# Mutating a nanobody against a bacterial ABM domain-containing protein

The starting design is a nanobody that sits against a helical surface of its target, a bacterial ABM domain-containing protein.

Target sequence: MAATYLNNVRVRCKEGCEDKFIAETKQWVNPEGMLDAYWAKTGERSYCFVGLWESEEKLVAARPVMIEHLNRVREFFEELSPDLGVTDPVSGSVVTHKA

Starting nanobody: QVQLQESGGGSVQAGGSLRLSCVASGSISNLDFMDWYRQAPGKQRELVAGISSGGRTVYGDFVKGRFTISRDNAKNTVYLQMDSLKPEDTAVYYCAALRALKGGYYDYYWGHGTQVTVSS

Predicted complex (target, then binder):
């Protein structure tokens, strides 16, 4: 099943928190409609989440669970900038897909 | 804190219409998204509709064009216009809101619910 919607979150871990953060990510269980979930290291203490979704409706329906999880791990993150806070989320409809 | 108060529920015959309202009060400056959910006895709560502060909407598949969500940001109120109601729409309807907090925190708030009953 191909994703029609995705979300992305950029974060930066506090010094000494990377192992705890990664351990928390391994406990994640995809909610209904989440096809795949990835965390990638993108720089020094910097990470990027990508969630692939059947539809935006499925992501919105899962938002309470997503927020609960975010709140559990956000103590491991430091501020990205005064304007962004500790996370930098974006989401959008998939406009192209190549398999 | 954010308080959400639903109104407009009640009993209606199949094919009828109802309009639900939800007023947000308290610390309401950063309500990024407001939703309607419903829960029938013995069933899981399911998303009915959601609307962003910028007016973008989503709907559950079962809605099939029968319901319309709208938002008045000046009144901090979200509405659900429900048309062509079916007995299957009988449930408690809950308003919910996503609040963005300083420091990248988010809170999710729930109202107390309003009963909608659709008779055949």
């Amino acid at each position: 099943m191909a994703a029609t919607y995705l979300n992305n979150v950029r974060v930066r871990c506090k010094e000494g928190c990377e192992d705890k953060f990664i351990a928390e990510t391994k406990q994640w269980v995809n909610p209904e409609g989440m096809l795949d979930a990835y965390w990638a290291k993108t720089g020094e203490r910097s990470y990027c989440f990508v969630g692939l979704w059947e539809s935006e409706e499925k992501l919105v329906a899962a938002r309470p669970v997503m927020i609960e999880h975010l709140n559990r791990v956000r103590e491991f993150f430091e501020e990205l900038s005064p304007d962004l806070g500790v996370t930098d989320p974006v989401s959008g409809s998939v406009v192209t897909h190549k398999a | 804190q954010v308080q959400l108060q639903e109104s407009g529920g009640g009993s209606v015959q199949a094919g009828g219409s109802l309009r639900l309202s939800c007023v947000a009060s308290g610390s309401i400056s950063n309500l990024d998204f407001m939703d309607w959910y419903r829960q029938a006895p013995g069933k899981q709560r399911e998303l009915v509709a959601g609307i962003s502060s910028g007016g973008r909407t989503v709907y559950g598949d079962f809605v099939k064009g029968r319901f319309t969500i709208s938002r008045d940001n000046a009144k901090n109120t979200v509405y659900l216009q429900m048309d062509s109601l079916k007995p299957e729409d009988t449930a408690v309807y809950y308003c919910a809101a996503l609040r963005a907090l300083k420091g990248g925190y988010y809170d999710y708030y729930w109202g107390h619910g309003t009963q909608v009953t659709v008779s055949s």

Numbering runs sequentially along each chain, without an antibody scheme. The binder's CDR1, CDR2 and framework cover target E56, E57, V60 and A61, while CDR3 stretches along target R63, P64, I67 and R74.

All structures and binding effects here are computed and would need experiments to confirm them. Each candidate mutates the template, meaning the best design so far, and is compared with it.

## R56K

Problem: Binder R56, in CDR2, forms a salt bridge with target E56. Is R56K a good or bad idea for predicted binding?

Solution: Neither; predicted binding holds steady, and the template stays. Lysine keeps the salt bridge, suggesting that either positive side chain serves.

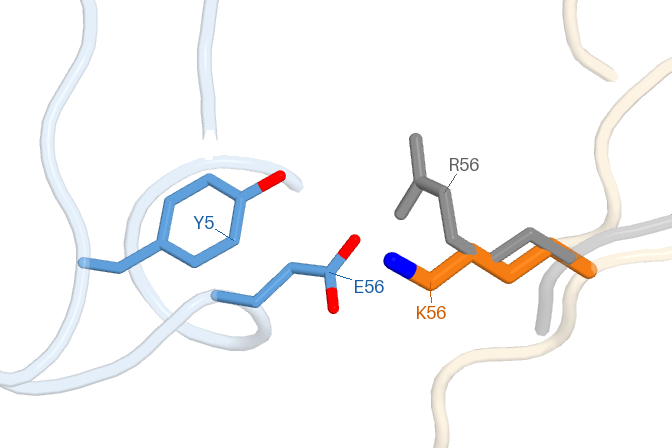
R56K with target Y5 and E56; in close-ups the old side chain is gray, the new one orange and target residues blue. In every panel, a dashed line is a polar contact in that particular model; the description keeps to bonds found in a majority of the models.

## G104R/Y105F/Y106F

Problem: In CDR3, the G104 backbone hydrogen-bonds to target R74, Y105 leans on that arginine, and Y106 meets target I67. What is the verdict on G104R/Y105F/Y106F?

Solution: Neutral in the prediction, so the template stays. R104 loses the hydrogen bond and only grazes target V86 and T87. F105 contacts target L70, R74, F77 and T87, and F106 meets target I67 and P89. Broader hydrophobic contact may offset the lost bond.

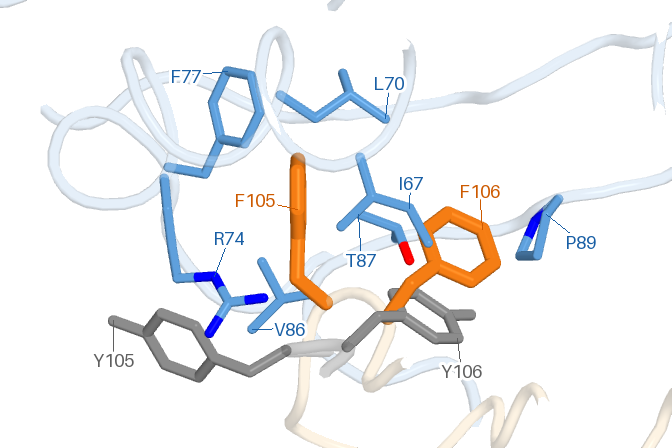
Y105F and Y106F with target I67, L70, R74, F77 and P89.

## Y105M/Y106H

Problem: Binder Y105 and Y106 rest against target R74 and I67. Is predicted binding preserved, improved or reduced by Y105M/Y106H?

Solution: Greatly reduced, and the candidate is dropped. The binder cannot be placed reliably, leaving no contacts to explain the loss or separate the mutations.

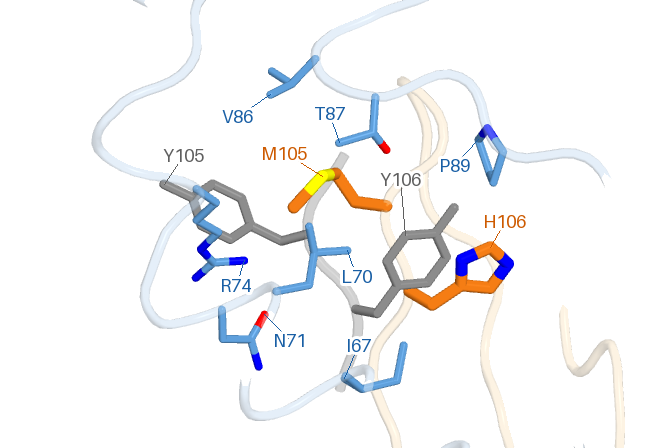
Y105M and Y106H with target I67, L70, N71 and R74.

## S52Y/Y105M/Y108F

Problem: S52, in CDR2, has no consistent target contact. Binder Y105 touches target R74, and Y108 touches target R63 and P64. Is the binder expected to attach better after S52Y/Y105M/Y108F?

Solution: Yes, predicted attachment improves, and this becomes the template. Y52 hydrogen-bonds to target E56 and R63, M105 lies against target L70 and R74, and F108 retains target P64. Tyrosine's longer reach plausibly helps, although no mutation is tested alone.

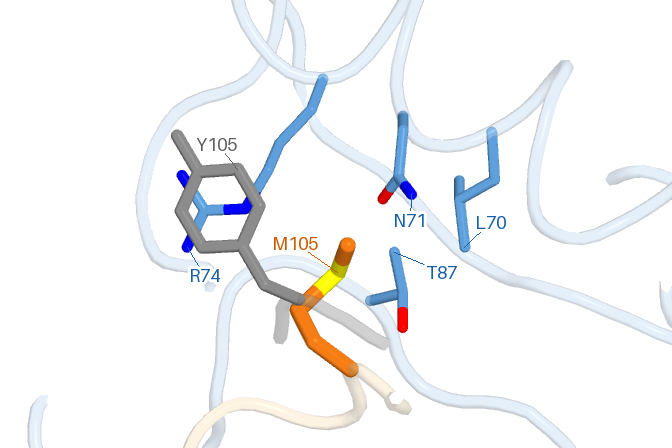
Y105M with target L70, N71, R74 and T87.

## G103D/Y106H

Problem: In CDR3, G103 makes a backbone-to-backbone hydrogen bond with target V86, and Y106 now only brushes target I67. Is G103D/Y106H a good or bad idea?

Solution: Good; predicted affinity rises, and both mutations are kept. D103 preserves the backbone bond, presses against target V86 and adds a salt bridge to target R74. H106 lightly touches target I67 and N71, while M105 gains target V86.

The charge pairing is a plausible cause but is not isolated. M105 and H106, unfavorable together earlier, now coexist, so their surroundings appear to matter.

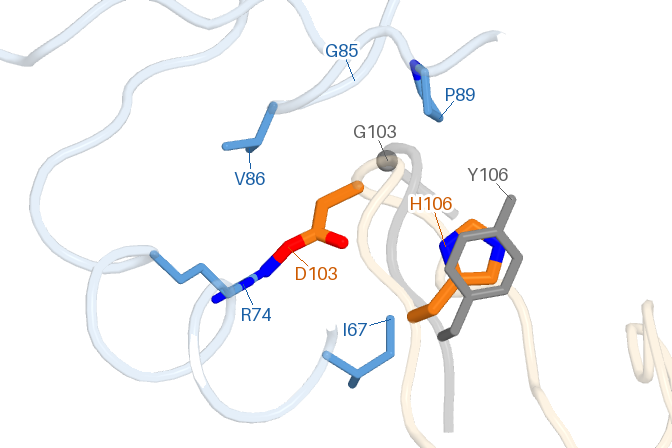
G103D and Y106H with target I67, R74 and V86.

## Y59T

Problem: Y59, in CDR2, just grazes target E57. What is the verdict on Y59T?

Solution: Predicted to be neutral, leaving the template unchanged. Threonine makes the same faint contact, so the ring probably contributes little.

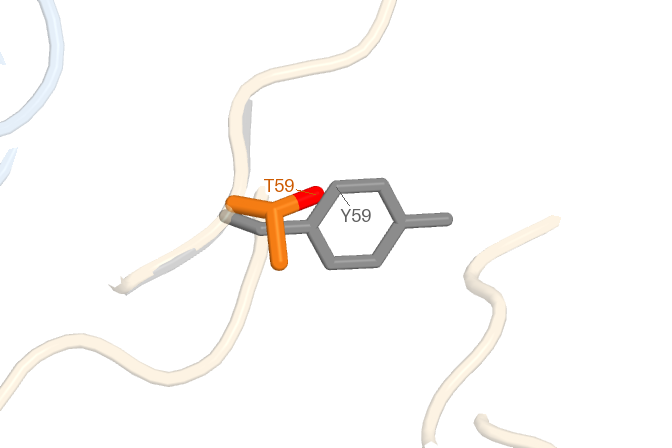
Y59T, with no target residue near enough to draw.

## L98A/A100K

Problem: In CDR3, L98 lies against target R63 and I67, while A100 has no lasting contact. Does L98A/A100K preserve, improve or reduce predicted binding?

Solution: It improves it, giving a new template. A98 scarcely reaches target I67, and K100 has no steady partner. Elsewhere, binder Y37 gains contact with target A61, M105 reaches target N71, and the H106 backbone hydrogen-bonds to that asparagine. The G104 backbone loses a bond to target T87. A smaller residue at 98 may let the loop resettle, though K100 could also contribute.

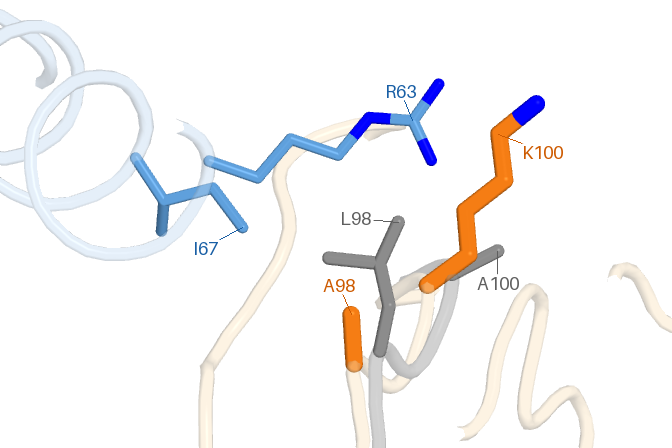
L98A and A100K with target R63 and I67.

## R56Y/D103Y

Problem: Binder R56 pairs with target E56, while D103 pairs with target R74 and holds target V86. Should the binder attach better after R56Y/D103Y?

Solution: No, it is predicted to attach far less well, and the template stays. No dependable binding position emerges. Tyrosine cannot form either salt bridge, a likely cause, though their separate importance is unknown.

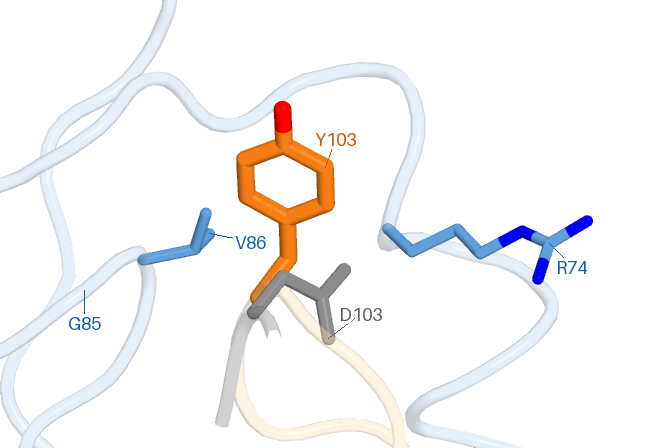
D103Y with target R74, G85 and V86.

## D107I

Problem: D107, in CDR3, skims target I67 and N71. Is D107I a good or bad idea?

Solution: Neither; computed binding is about level, so it is not kept. I107 finds no steady contact, suggesting that its hydrophobic surface goes unused. Binder F33 gains target I67, while M105 loses target T87.

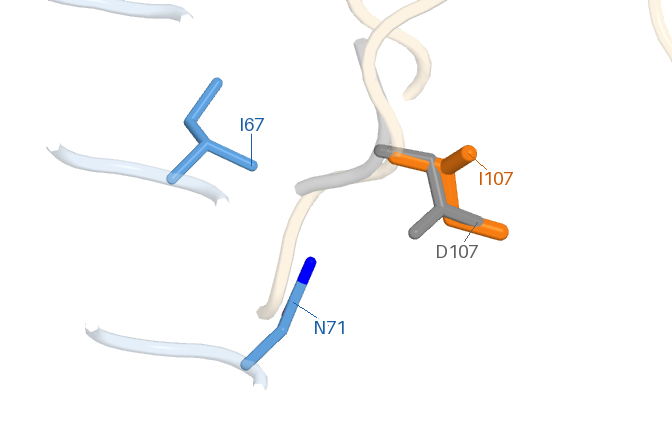
D107I with target I67 and N71.

## D107E

Problem: The template's D107 still lightly touches target I67 and N71. What is the verdict on D107E?

Solution: Beneficial in the prediction, and it joins the template. The longer acid has no steady target contact, and M105 again loses target T87, so the contacts do not explain the gain.

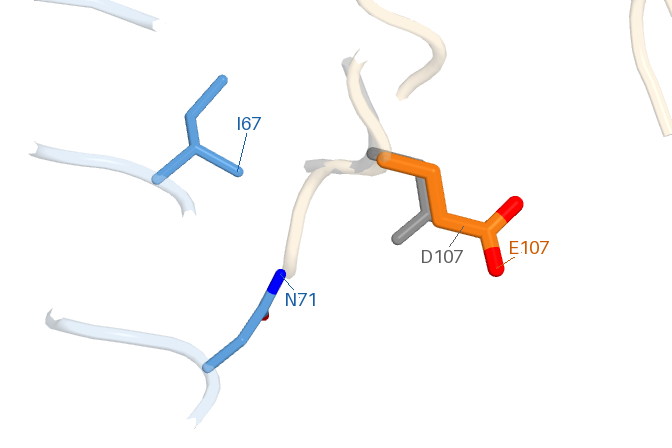
D107E with target I67 and N71.

## V58P/D103G

Problem: V58, in CDR2, nestles against target E56, E57 and V60. Binder D103 engages target R74 and V86. Is predicted binding preserved, improved or reduced by V58P/D103G?

Solution: Sharply reduced, with no trustworthy model of the complex, so the template stays. Proline may distort the CDR2 backbone, and glycine gives up the salt bridge; either could be responsible.

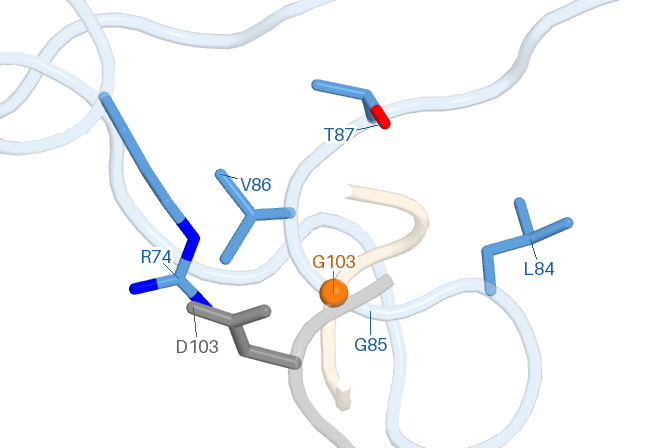
D103G with target R74, V86 and neighboring loop residues.

## R99E/M105K/F108K

Problem: In CDR3, R99 has no regular partner, M105 covers target L70, N71, R74 and V86, and F108 covers target P64 and I67. Is attachment expected to improve after R99E/M105K/F108K?

Solution: No, predicted attachment is much weaker, and the candidate is discarded. Its position on the target is unresolved. The lysines would put positive charge on hydrophobic patches near target R63 and R74, a plausible penalty, though R99E may share the blame.

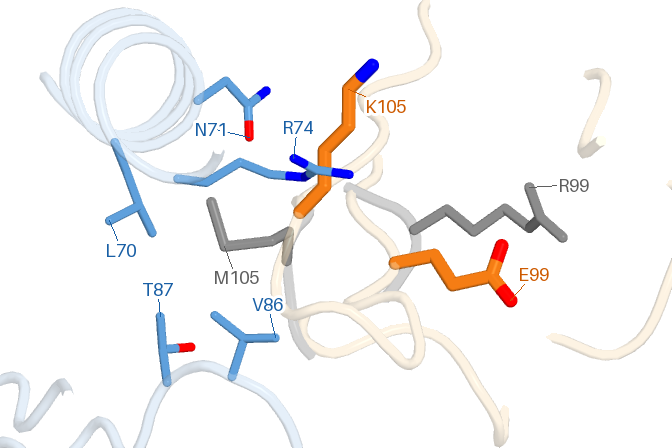
R99E and M105K with target L70, N71, R74 and V86.

## D35Q

Problem: D35, in CDR1, forms a salt bridge with target R63. Is D35Q a good or bad idea?

Solution: Good; predicted affinity rises, and Q35 enters the template. It hydrogen-bonds to target R63 and to the backbone of target V60, also resting against that valine. Binder Y37 gains a bond to the target A61 backbone, while Y52 loses its bond to target R63. Glutamine is longer and can donate as well as accept hydrogen bonds, which seems to outweigh the lost charge.

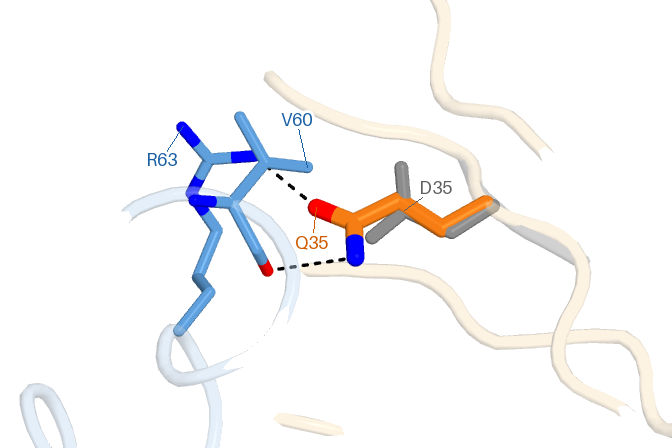
D35Q with target V60 and R63.

## H106Y

Problem: Binder H106 touches target I67, and its backbone hydrogen-bonds to target N71. What is the verdict on H106Y?

Solution: Strongly detrimental in the prediction, so histidine stays. Tyrosine retains target I67 but loses the backbone bond. Binder Q35 loses its packing against target V60, and both Q35 and F108 lose target R63. The larger ring, tolerated in the starting design, may displace the loop in this setting.

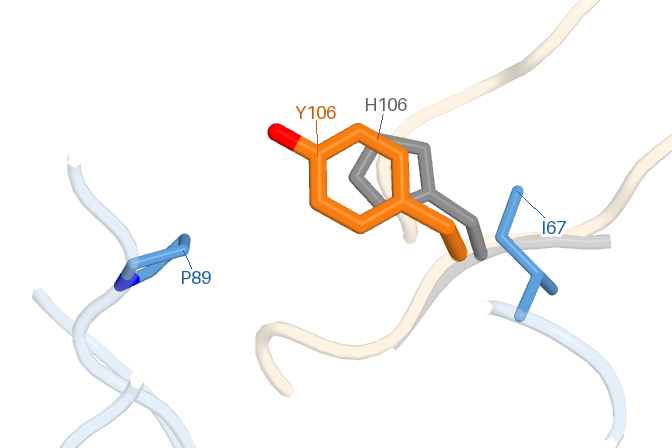
H106Y with target I67 and P89.

## M105T

Problem: Binder M105 spans target L70, N71, R74 and V86. Does M105T preserve, improve or reduce predicted binding?

Solution: It reduces it severely, and methionine stays. T105 only hydrogen-bonds to target R74. Binder K100 gains bonds to the backbone of target L84 and T87, but Q35 loses target V60 and R63. Threonine is probably too short and polar to fill this patch.

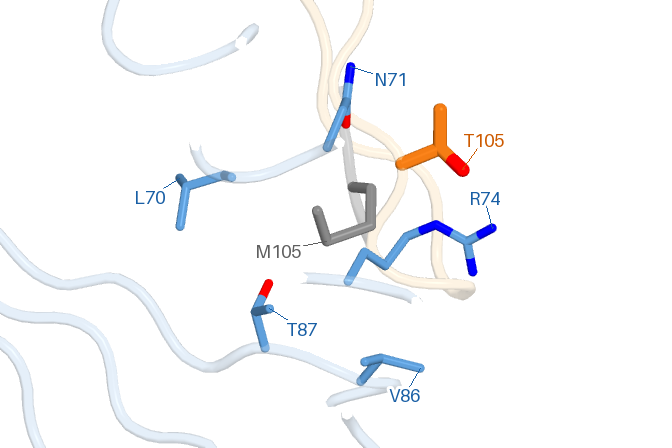
M105T with target L70, N71, R74 and V86.

## R56H/D103Q

Problem: Binder R56 and D103 form salt bridges with target E56 and R74, and D103 bonds to the target V86 backbone. Is the binder expected to attach better after R56H/D103Q?

Solution: No, predicted attachment is far poorer, and the template stays. H56 touches and hydrogen-bonds to target E56, Q103 merely brushes target R74 and V86, and Q35 again loses its contacts. Polar groups appear insufficient to replace both charges at once.

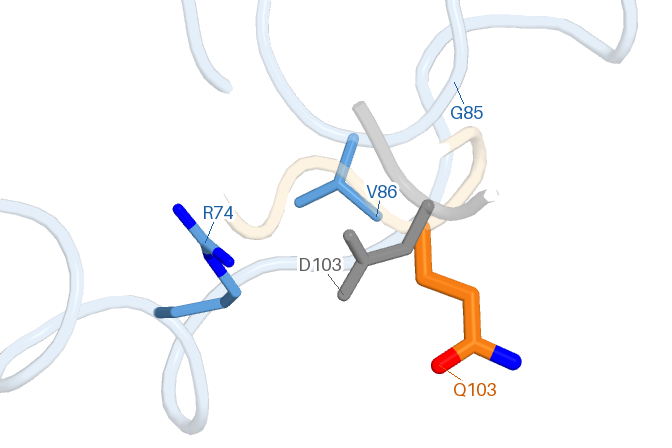
D103Q with target R74, G85 and V86.

## What this target wants

The best design carries D35Q/S52Y/L98A/A100K/G103D/Y105M/Y106H/D107E/Y108F. It is predicted to bind far better than the start, with a confidently modelled interface.

Final nanobody: QVQLQESGGGSVQAGGSLRLSCVASGSISNLDFMQWYRQAPGKQRELVAGIYSGGRTVYGDFVKGRFTISRDNAKNTVYLQMDSLKPEDTAVYYCAAARKLKDGMHEFYWGHGTQVTVSS

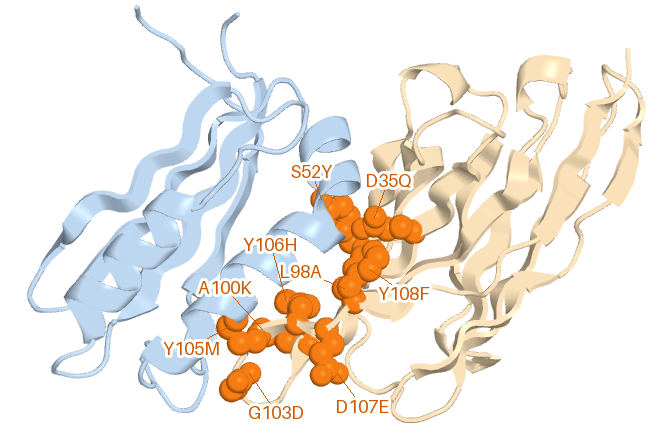
The final complex, with the target pale blue, the binder pale orange and side chains that differ from the start as orange spheres.

The predictions favor complementary charges at both ends of the site: arginine or lysine at binder position 56 for target E56, and aspartate at 103 for target R74, with its backbone bonded to target V86. Their individual contributions remain uncertain.

Between them, the models favor hydrogen bonds from binder Q35 to target V60 and R63, Y37 to the target helix backbone, and Y52 to target E56. Hydrophobic binder residues supply the packing: L47 and V58 around target V60, F33 at target R63, F108 and W110 at target P64, and a long side chain such as M105 across target L70 and V86. In this setting, compact histidine suits binder position 106, beside target I67 and N71. Binder E107 is also favored, for no evident reason.

The predictions discourage removing both salt bridges, threonine at 105 and restoring tyrosine at 106. Proline at 58 and lysines at 105 and 108 are also suspect, though seen only alongside other mutations.